Side-chain requirements of a minibinder against a ribonuclease P protein

The target is the protein component of ribonuclease P, the enzyme that matures the 5′ ends of transfer RNAs, from a member of the Cytophagales. Its binding site spans helices, strands and loops, and combines a hydrophobic patch with a largely basic rim.

Target sequence: MKKTFKKAERLHKKKLIEELFSKGSYFYLPPFKVYYSVSSEVETNQMLVSVPKKIFKKAVERNKLKRRTREAYRNHKHLLLNNNKFLIGYIYTAKKLVTYDPIERAVLSSIQKLVRESINE

Starting minibinder, 63 residues: MTRKEIIKELIKEVEERKKRRGEPFKLSSSLAGMDVNKPEAFERVYYALLMILEVLEEEEAEQ

Computed backbone of the complex, before any changes:
Amino acid sequence: MKKTFKKAERLHKKKLIEELFSKGSYFYLPPFKVYYSVSSEVETNQMLVSVPKKIFKKAVERNKLKRRTREAYRNHKHLLLNNNKFLIGYIYTAKKLVTYDPIERAVLSSIQKLVRESINE
Amino acid sequence: MTRKEIIKELIKEVEERKKRRGEPFKLSSSLAGMDVNKPEAFERVYYALLMILEVLEEEEAEQ
């Protein structure tokens, strides 16, 4: 089955980004700090990744980390089968360019943690 | 000034404030009233601005 990352799954509306950071909770899962919020205004889970330009000045490096994070999310997002939908922000906090494996492990662990959060509601 | 340029200037102000412990400022109504002198609120404003800039850059590239 194809694992796609649709436009509706992209966190891109300013209001929702503001909601995520004004009301959201977070946890640390290196190489990320992961912000999340439950939203009743969306029909799908939405995700965005940010890699700070102040730490990674080369666009090629930032884009590589973003692609790896999106790929990992795309491969594991199917586990988020909850009634309430999440807004999810991955903030890359490591100062080194890490490989795919640690990124995938962190993304998978974050999704598993969010699933547990939705069950305990 | 374009929306992107405004966001970049706000990011610079937030980064400058980390050095000087500056005044709080507002982005929008949903972030209004956050006390940016508290470290967590400051960080949340910063990350929100970075993500908004990310979206604006993606929209510009799609033109």

The starting binder docks through its third helix. Its Arg44, Tyr47, Ala48, Met51 and Ile52 cover a patch that includes target Ile17, Phe21, Tyr35, Leu48 and Ile91, while its glutamates pair with target Arg10, Lys33, Lys53, Lys66 and Arg70. All structures and changes in binding described here are computational predictions, not laboratory measurements. Each round modifies the reference, meaning the best design so far, and is compared with it.

1. The substitution p.Tyr47Phe leaves computed binding about the same and is not retained. In the binder's third helix, either ring rests against target Phe21, Tyr35 and Ile91. Phenylalanine lacks only the hydroxyl of tyrosine, which suggests that the ring supplies the useful contact.

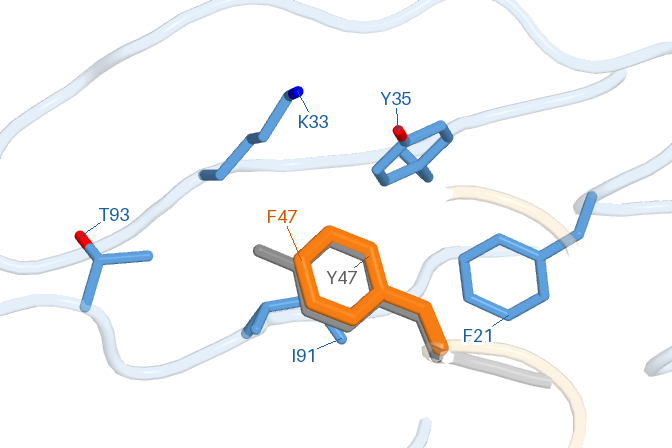
The p.Tyr47Phe site, with the old side chain in gray, the new one in orange, and target Phe21, Lys33, Tyr35, Ile91 and Thr93 in blue. Here and below, any dashes link polar atoms that lie close in one sampled model; the text counts only contacts that most of the models share.

2. Near the binder's C terminus, p.Glu62Ser is predicted to be harmless but brings no gain, so the reference stands. The salt bridge to target Arg10 disappears, while binder Glu54 gains packing against target Leu48. Either this terminal ion pair contributes little, or the new contact offsets its loss.

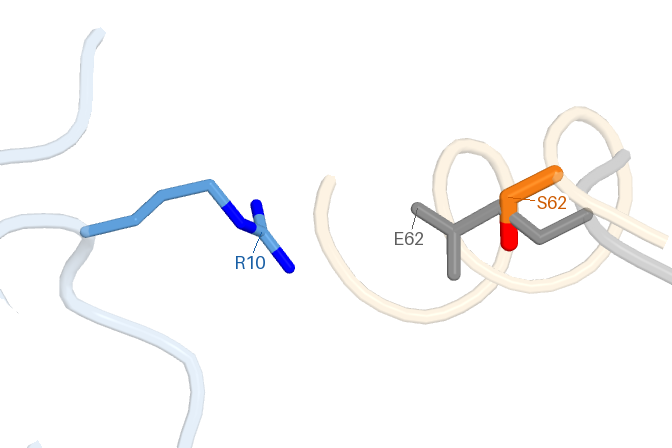
The p.Glu62Ser site with target Arg10.

3. With p.Ser28His, the modelled interaction is essentially unchanged, and serine stays. Neither residue makes a lasting contact with the target from this binder loop, so the imidazole ring apparently has nothing to engage.

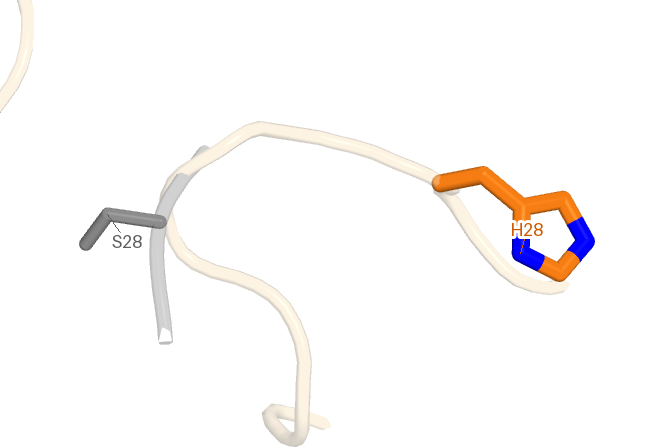
The p.Ser28His site, with the old binder overlaid on the new pose and no target residue near enough to draw.

4. The substitution p.Arg44Lys is predicted to impair binding and is discarded. From the third helix, binder Arg44 hydrogen-bonds to the backbone of target Phe21 and Gly24 and lies against Phe21 and Tyr35. The lysine variant cannot be placed reliably, so its contacts are unknown. Since both residues are positive, the likely requirement is arginine's flat guanidinium group, which can donate hydrogen bonds in several directions.

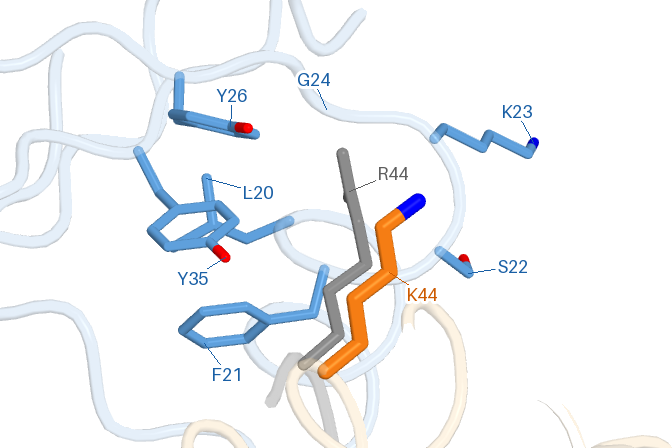
The p.Arg44Lys site among target residues including Phe21, Gly24 and Tyr35.

5. With p.Glu15Asn, computed binding goes up sharply, and the variant becomes the reference. Glu15, in the binder's first helix, only grazes target Lys54, and asparagine has no persistent partner, so local contacts do not explain the gain. Elsewhere, target Lys14 loses its contact with binder Ile52 but gains packing from binder Phe25 and a backbone hydrogen bond with binder Lys26. The benefit may thus come indirectly, from engagement of this loop, even though binder Arg17 now approaches the like-charged target Lys53.

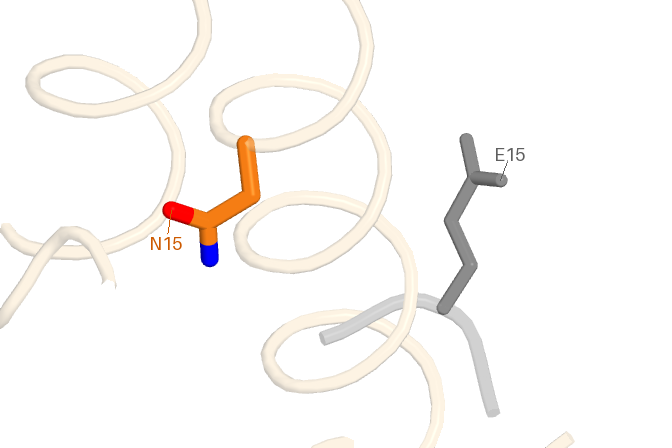
The p.Glu15Asn site, with the old binder superposed on the new pose and no target residue within drawing range.

6. The modelled interaction gets weaker with p.Ser28Tyr, which is set aside. In the current reference, binder Ser28 touches target Glu18 and forms a backbone hydrogen bond with it. Tyrosine preserves both interactions and adds packing against target Lys15, so the contacts alone do not account for the decline. A bulky ring may be awkward to accommodate now that the loop lies against the target.

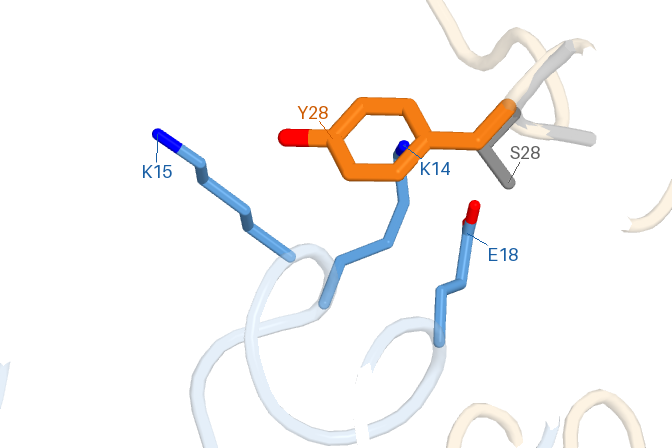
The p.Ser28Tyr site with target Lys14, Lys15 and Glu18.

7. Computed binding goes down steeply with p.Glu40Arg, and the reference is kept. Glu40, early in the binder's third helix, only brushes target Tyr26. Arginine packs against that ring and hydrogen-bonds to it, but also places a positive charge beside target Lys33. The contacts of binder Phe25 and Lys26 with target Lys14 vanish, and binder Ile52 touches that lysine again. Repulsion may shift the binder enough to undo the arrangement seen in round 5.

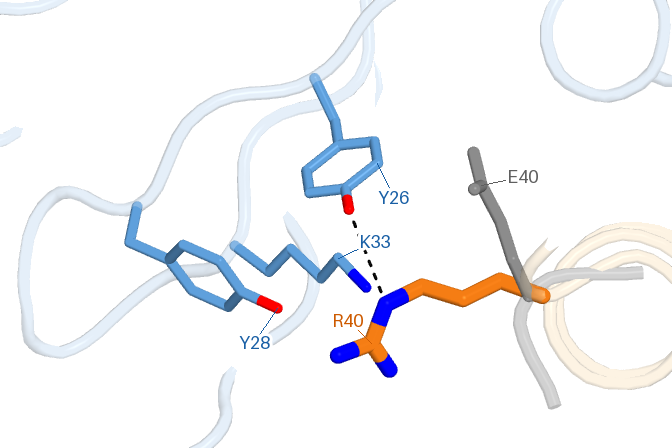
The p.Glu40Arg site with target Tyr26, Tyr28 and Lys33.

8. The substitution p.Tyr46Glu is predicted to be neutral and is not adopted. Binder Tyr46, in the third helix, has only marginal contact with target Lys54, and glutamate forms no stable salt bridge in its place. Binder Glu43 also stops packing against target Lys33. Neither that packing nor the ring appears important.

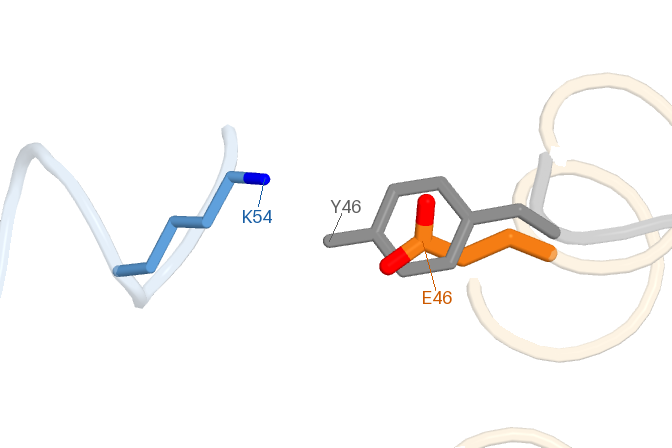
The p.Tyr46Glu site with target Lys54.

9. With p.Glu54Asp, computed binding holds about level, and glutamate remains. Shortening this third-helix side chain removes its packing and salt bridge with target Lys66 but allows a hydrogen bond to target Ser50. One polar interaction plausibly compensates for the other.

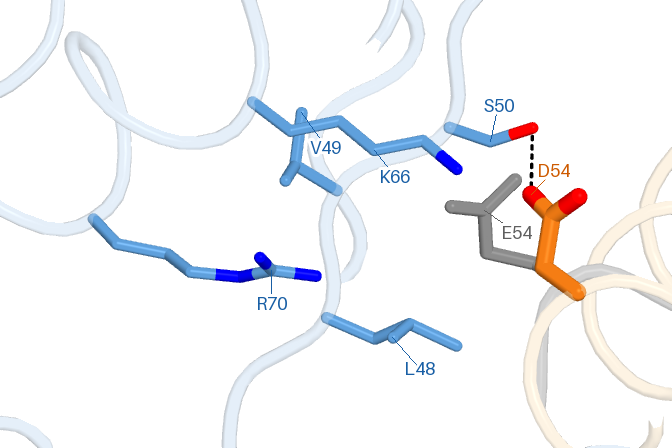
The p.Glu54Asp site with target Leu48, Val49, Ser50, Lys66 and Arg70.

10. The substitution p.Lys18Tyr is predicted to improve binding and joins p.Glu15Asn in the reference. Lys18, in the binder's first helix, has no consistent target contact, whereas tyrosine just reaches target Lys14. So light a touch is an incomplete explanation. Removing a positive charge near a basic surface may help, as might support for the neighbouring binder loop, but this round cannot separate these possibilities.

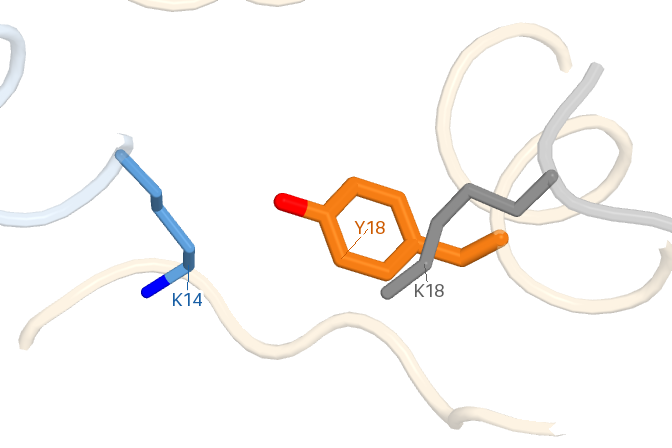
The p.Lys18Tyr site with target Lys14.

11. The modelled interaction gets much weaker with p.Met34Lys, which is rejected. From a binder loop, Met34 packs against target Ser22, which lysine hardly reaches. Binder Phe25 and Lys26 also release target Lys14, and binder Ser28 loses its backbone hydrogen bond with target Glu18. These wider losses suggest that the nonpolar methionine helps position the whole segment in a way that a charged residue cannot.

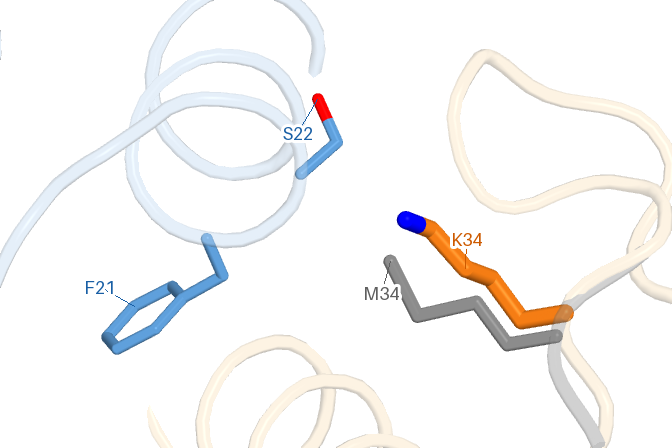
The p.Met34Lys site with target Phe21 and Ser22.

12. Near the end of the third helix, p.Ala61Glu makes no appreciable difference to computed binding and is not carried forward. Neither side chain settles against the target. Extra negative charge seems to offer little without a partner in reach, even against a basic protein.

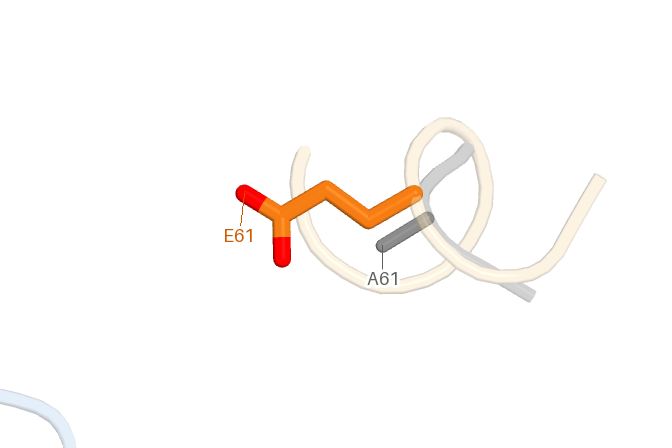
The p.Ala61Glu site, with no target residue close enough to show.

13. The substitution p.Arg44Tyr is predicted to be very harmful, so arginine stays. Tyrosine still packs against target Phe21 and Tyr35 and hydrogen-bonds to the backbone of target Gly24. However, the bond to the Phe21 backbone is lost, as is the contact between binder Met34 and target Ser22. Together with round 4, this suggests that neither charge nor a flat surface is sufficient, and that the site favors arginine's combination of shape and hydrogen-bond donors.

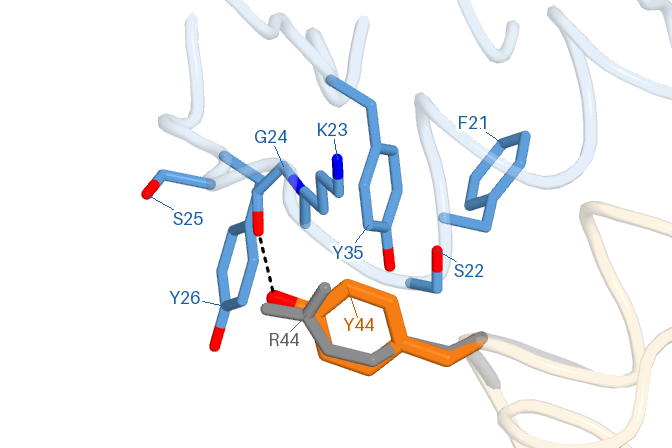
The p.Arg44Tyr site among target residues including Phe21, Ser22, Gly24 and Tyr35.

14. With p.Ile52Leu, the modelled interaction is about as strong as before, and the reference is unchanged. Both isomers contact target Ile17 from the third helix, and leucine also reaches target Lys14. The position appears to accept either branching pattern in an aliphatic side chain.

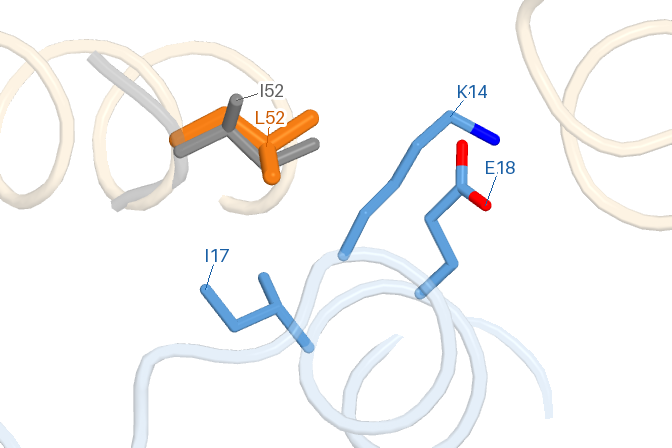
The p.Ile52Leu site with target Lys14, Ile17 and Glu18.

15. The substitution p.Leu50Val has little effect on computed binding, and leucine is kept. Both binder residues merely skim target Ser50 from the third helix, so shortening the side chain probably sacrifices little interface.

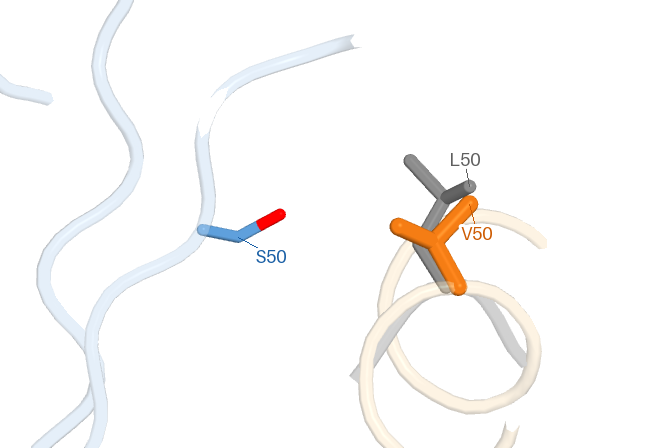
The p.Leu50Val site with target Ser50.

16. Computed binding goes down markedly with p.Leu31Lys, which is dropped. Leu31, in the binder's second helix, rests against target Glu18 and Ser22, whereas lysine holds no contact. As in round 11, binder Phe25 and Lys26 leave target Lys14, and the backbone hydrogen bond between binder Ser28 and target Glu18 breaks. The shared pattern suggests that Leu31 and Met34 both provide hydrophobic support for this part of the binder.

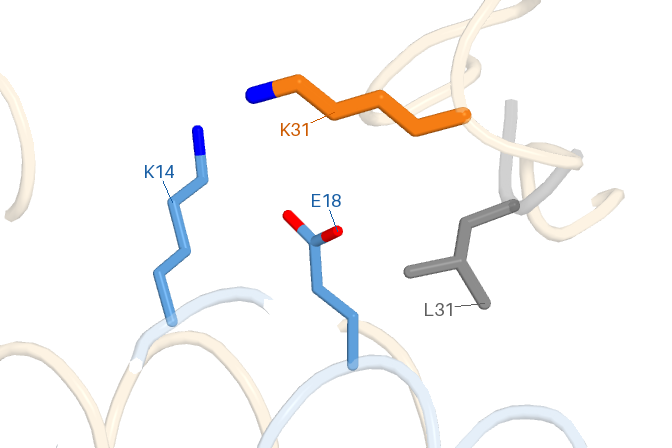
The p.Leu31Lys site with target Lys14 and Glu18, the old binder being overlaid on the new pose.

17. The substitution p.Ser28Asp is predicted to be harmless, though without benefit, and serine remains. Aspartate keeps the packing and backbone hydrogen bond with target Glu18 despite their like charges. A backbone interaction could explain why a small replacement is tolerated where tyrosine is not. Binder Met34 also loses contact with target Ser22, implying that this loss alone does not explain rounds 11 and 13.

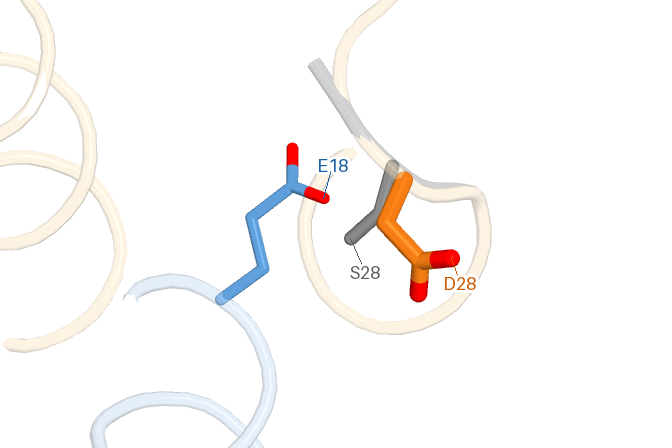
The p.Ser28Asp site with target Glu18.

18. With p.Met51Ser, the modelled interaction gets stronger, and the variant becomes the reference. In the third helix, binder Met51 packs against target Phe21, Leu48, Ser50, Gly89 and Ile91. Serine keeps only the Leu48 packing but hydrogen-bonds to target Ser50. Binder Glu54 now also packs against and hydrogen-bonds to that target serine, and binder Leu50 meets target Pro52. The smaller residue may let the helix settle closer to this strand, repaying the lost hydrophobic contact.

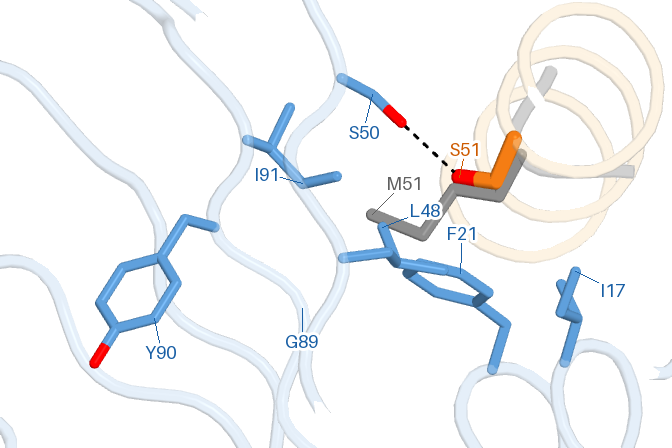
The p.Met51Ser site among target residues including Phe21, Leu48, Ser50 and Ile91.

The best design overall is p.Glu15Asn + p.Lys18Tyr + p.Met51Ser, which is predicted to bind far better than the starting design and has a confidently modelled interface.

Final sequence: MTRKEIIKELIKEVNERYKRRGEPFKLSSSLAGMDVNKPEAFERVYYALLSILEVLEEEEAEQ

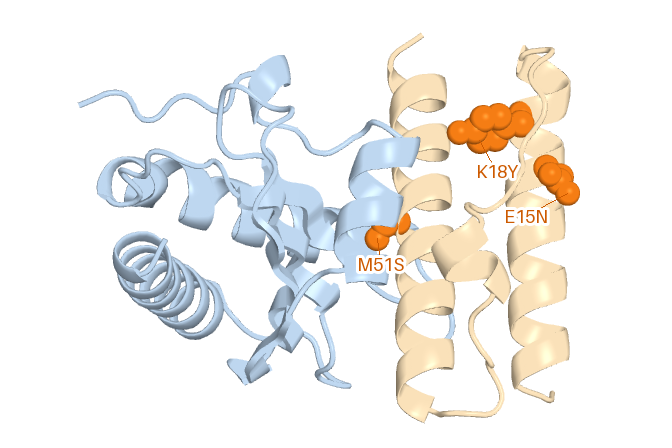
The final complex, with the target in pale blue, the binder in pale orange and the substituted side chains as orange spheres.

The predictions favor a binder whose main helix covers target Phe21 and Tyr35, with arginine at position 44 to reach the target backbone and an aromatic ring, tyrosine or phenylalanine, at 47. Serine is preferred to methionine at binder position 51, opposite target Ser50, and either isoleucine or leucine serves at 52. Binder glutamates 43, 54, 57, 58 and 62 meet the basic rim, although 54 tolerates aspartate and 62 tolerates serine.

They also favor a second contact region, in which binder Phe25, Lys26 and a small residue at 28 lie against target Lys14 and Glu18, apparently supported by nonpolar Leu31 and Met34. In the binder's first helix, Asn15 and Tyr18 are predicted to be helpful despite little or no direct contact. The changes to avoid, on these predictions, are lysine at 31 or 34, arginine at 40 beside target Lys33, tyrosine at 28 in the engaged loop, and lysine or tyrosine in place of Arg44.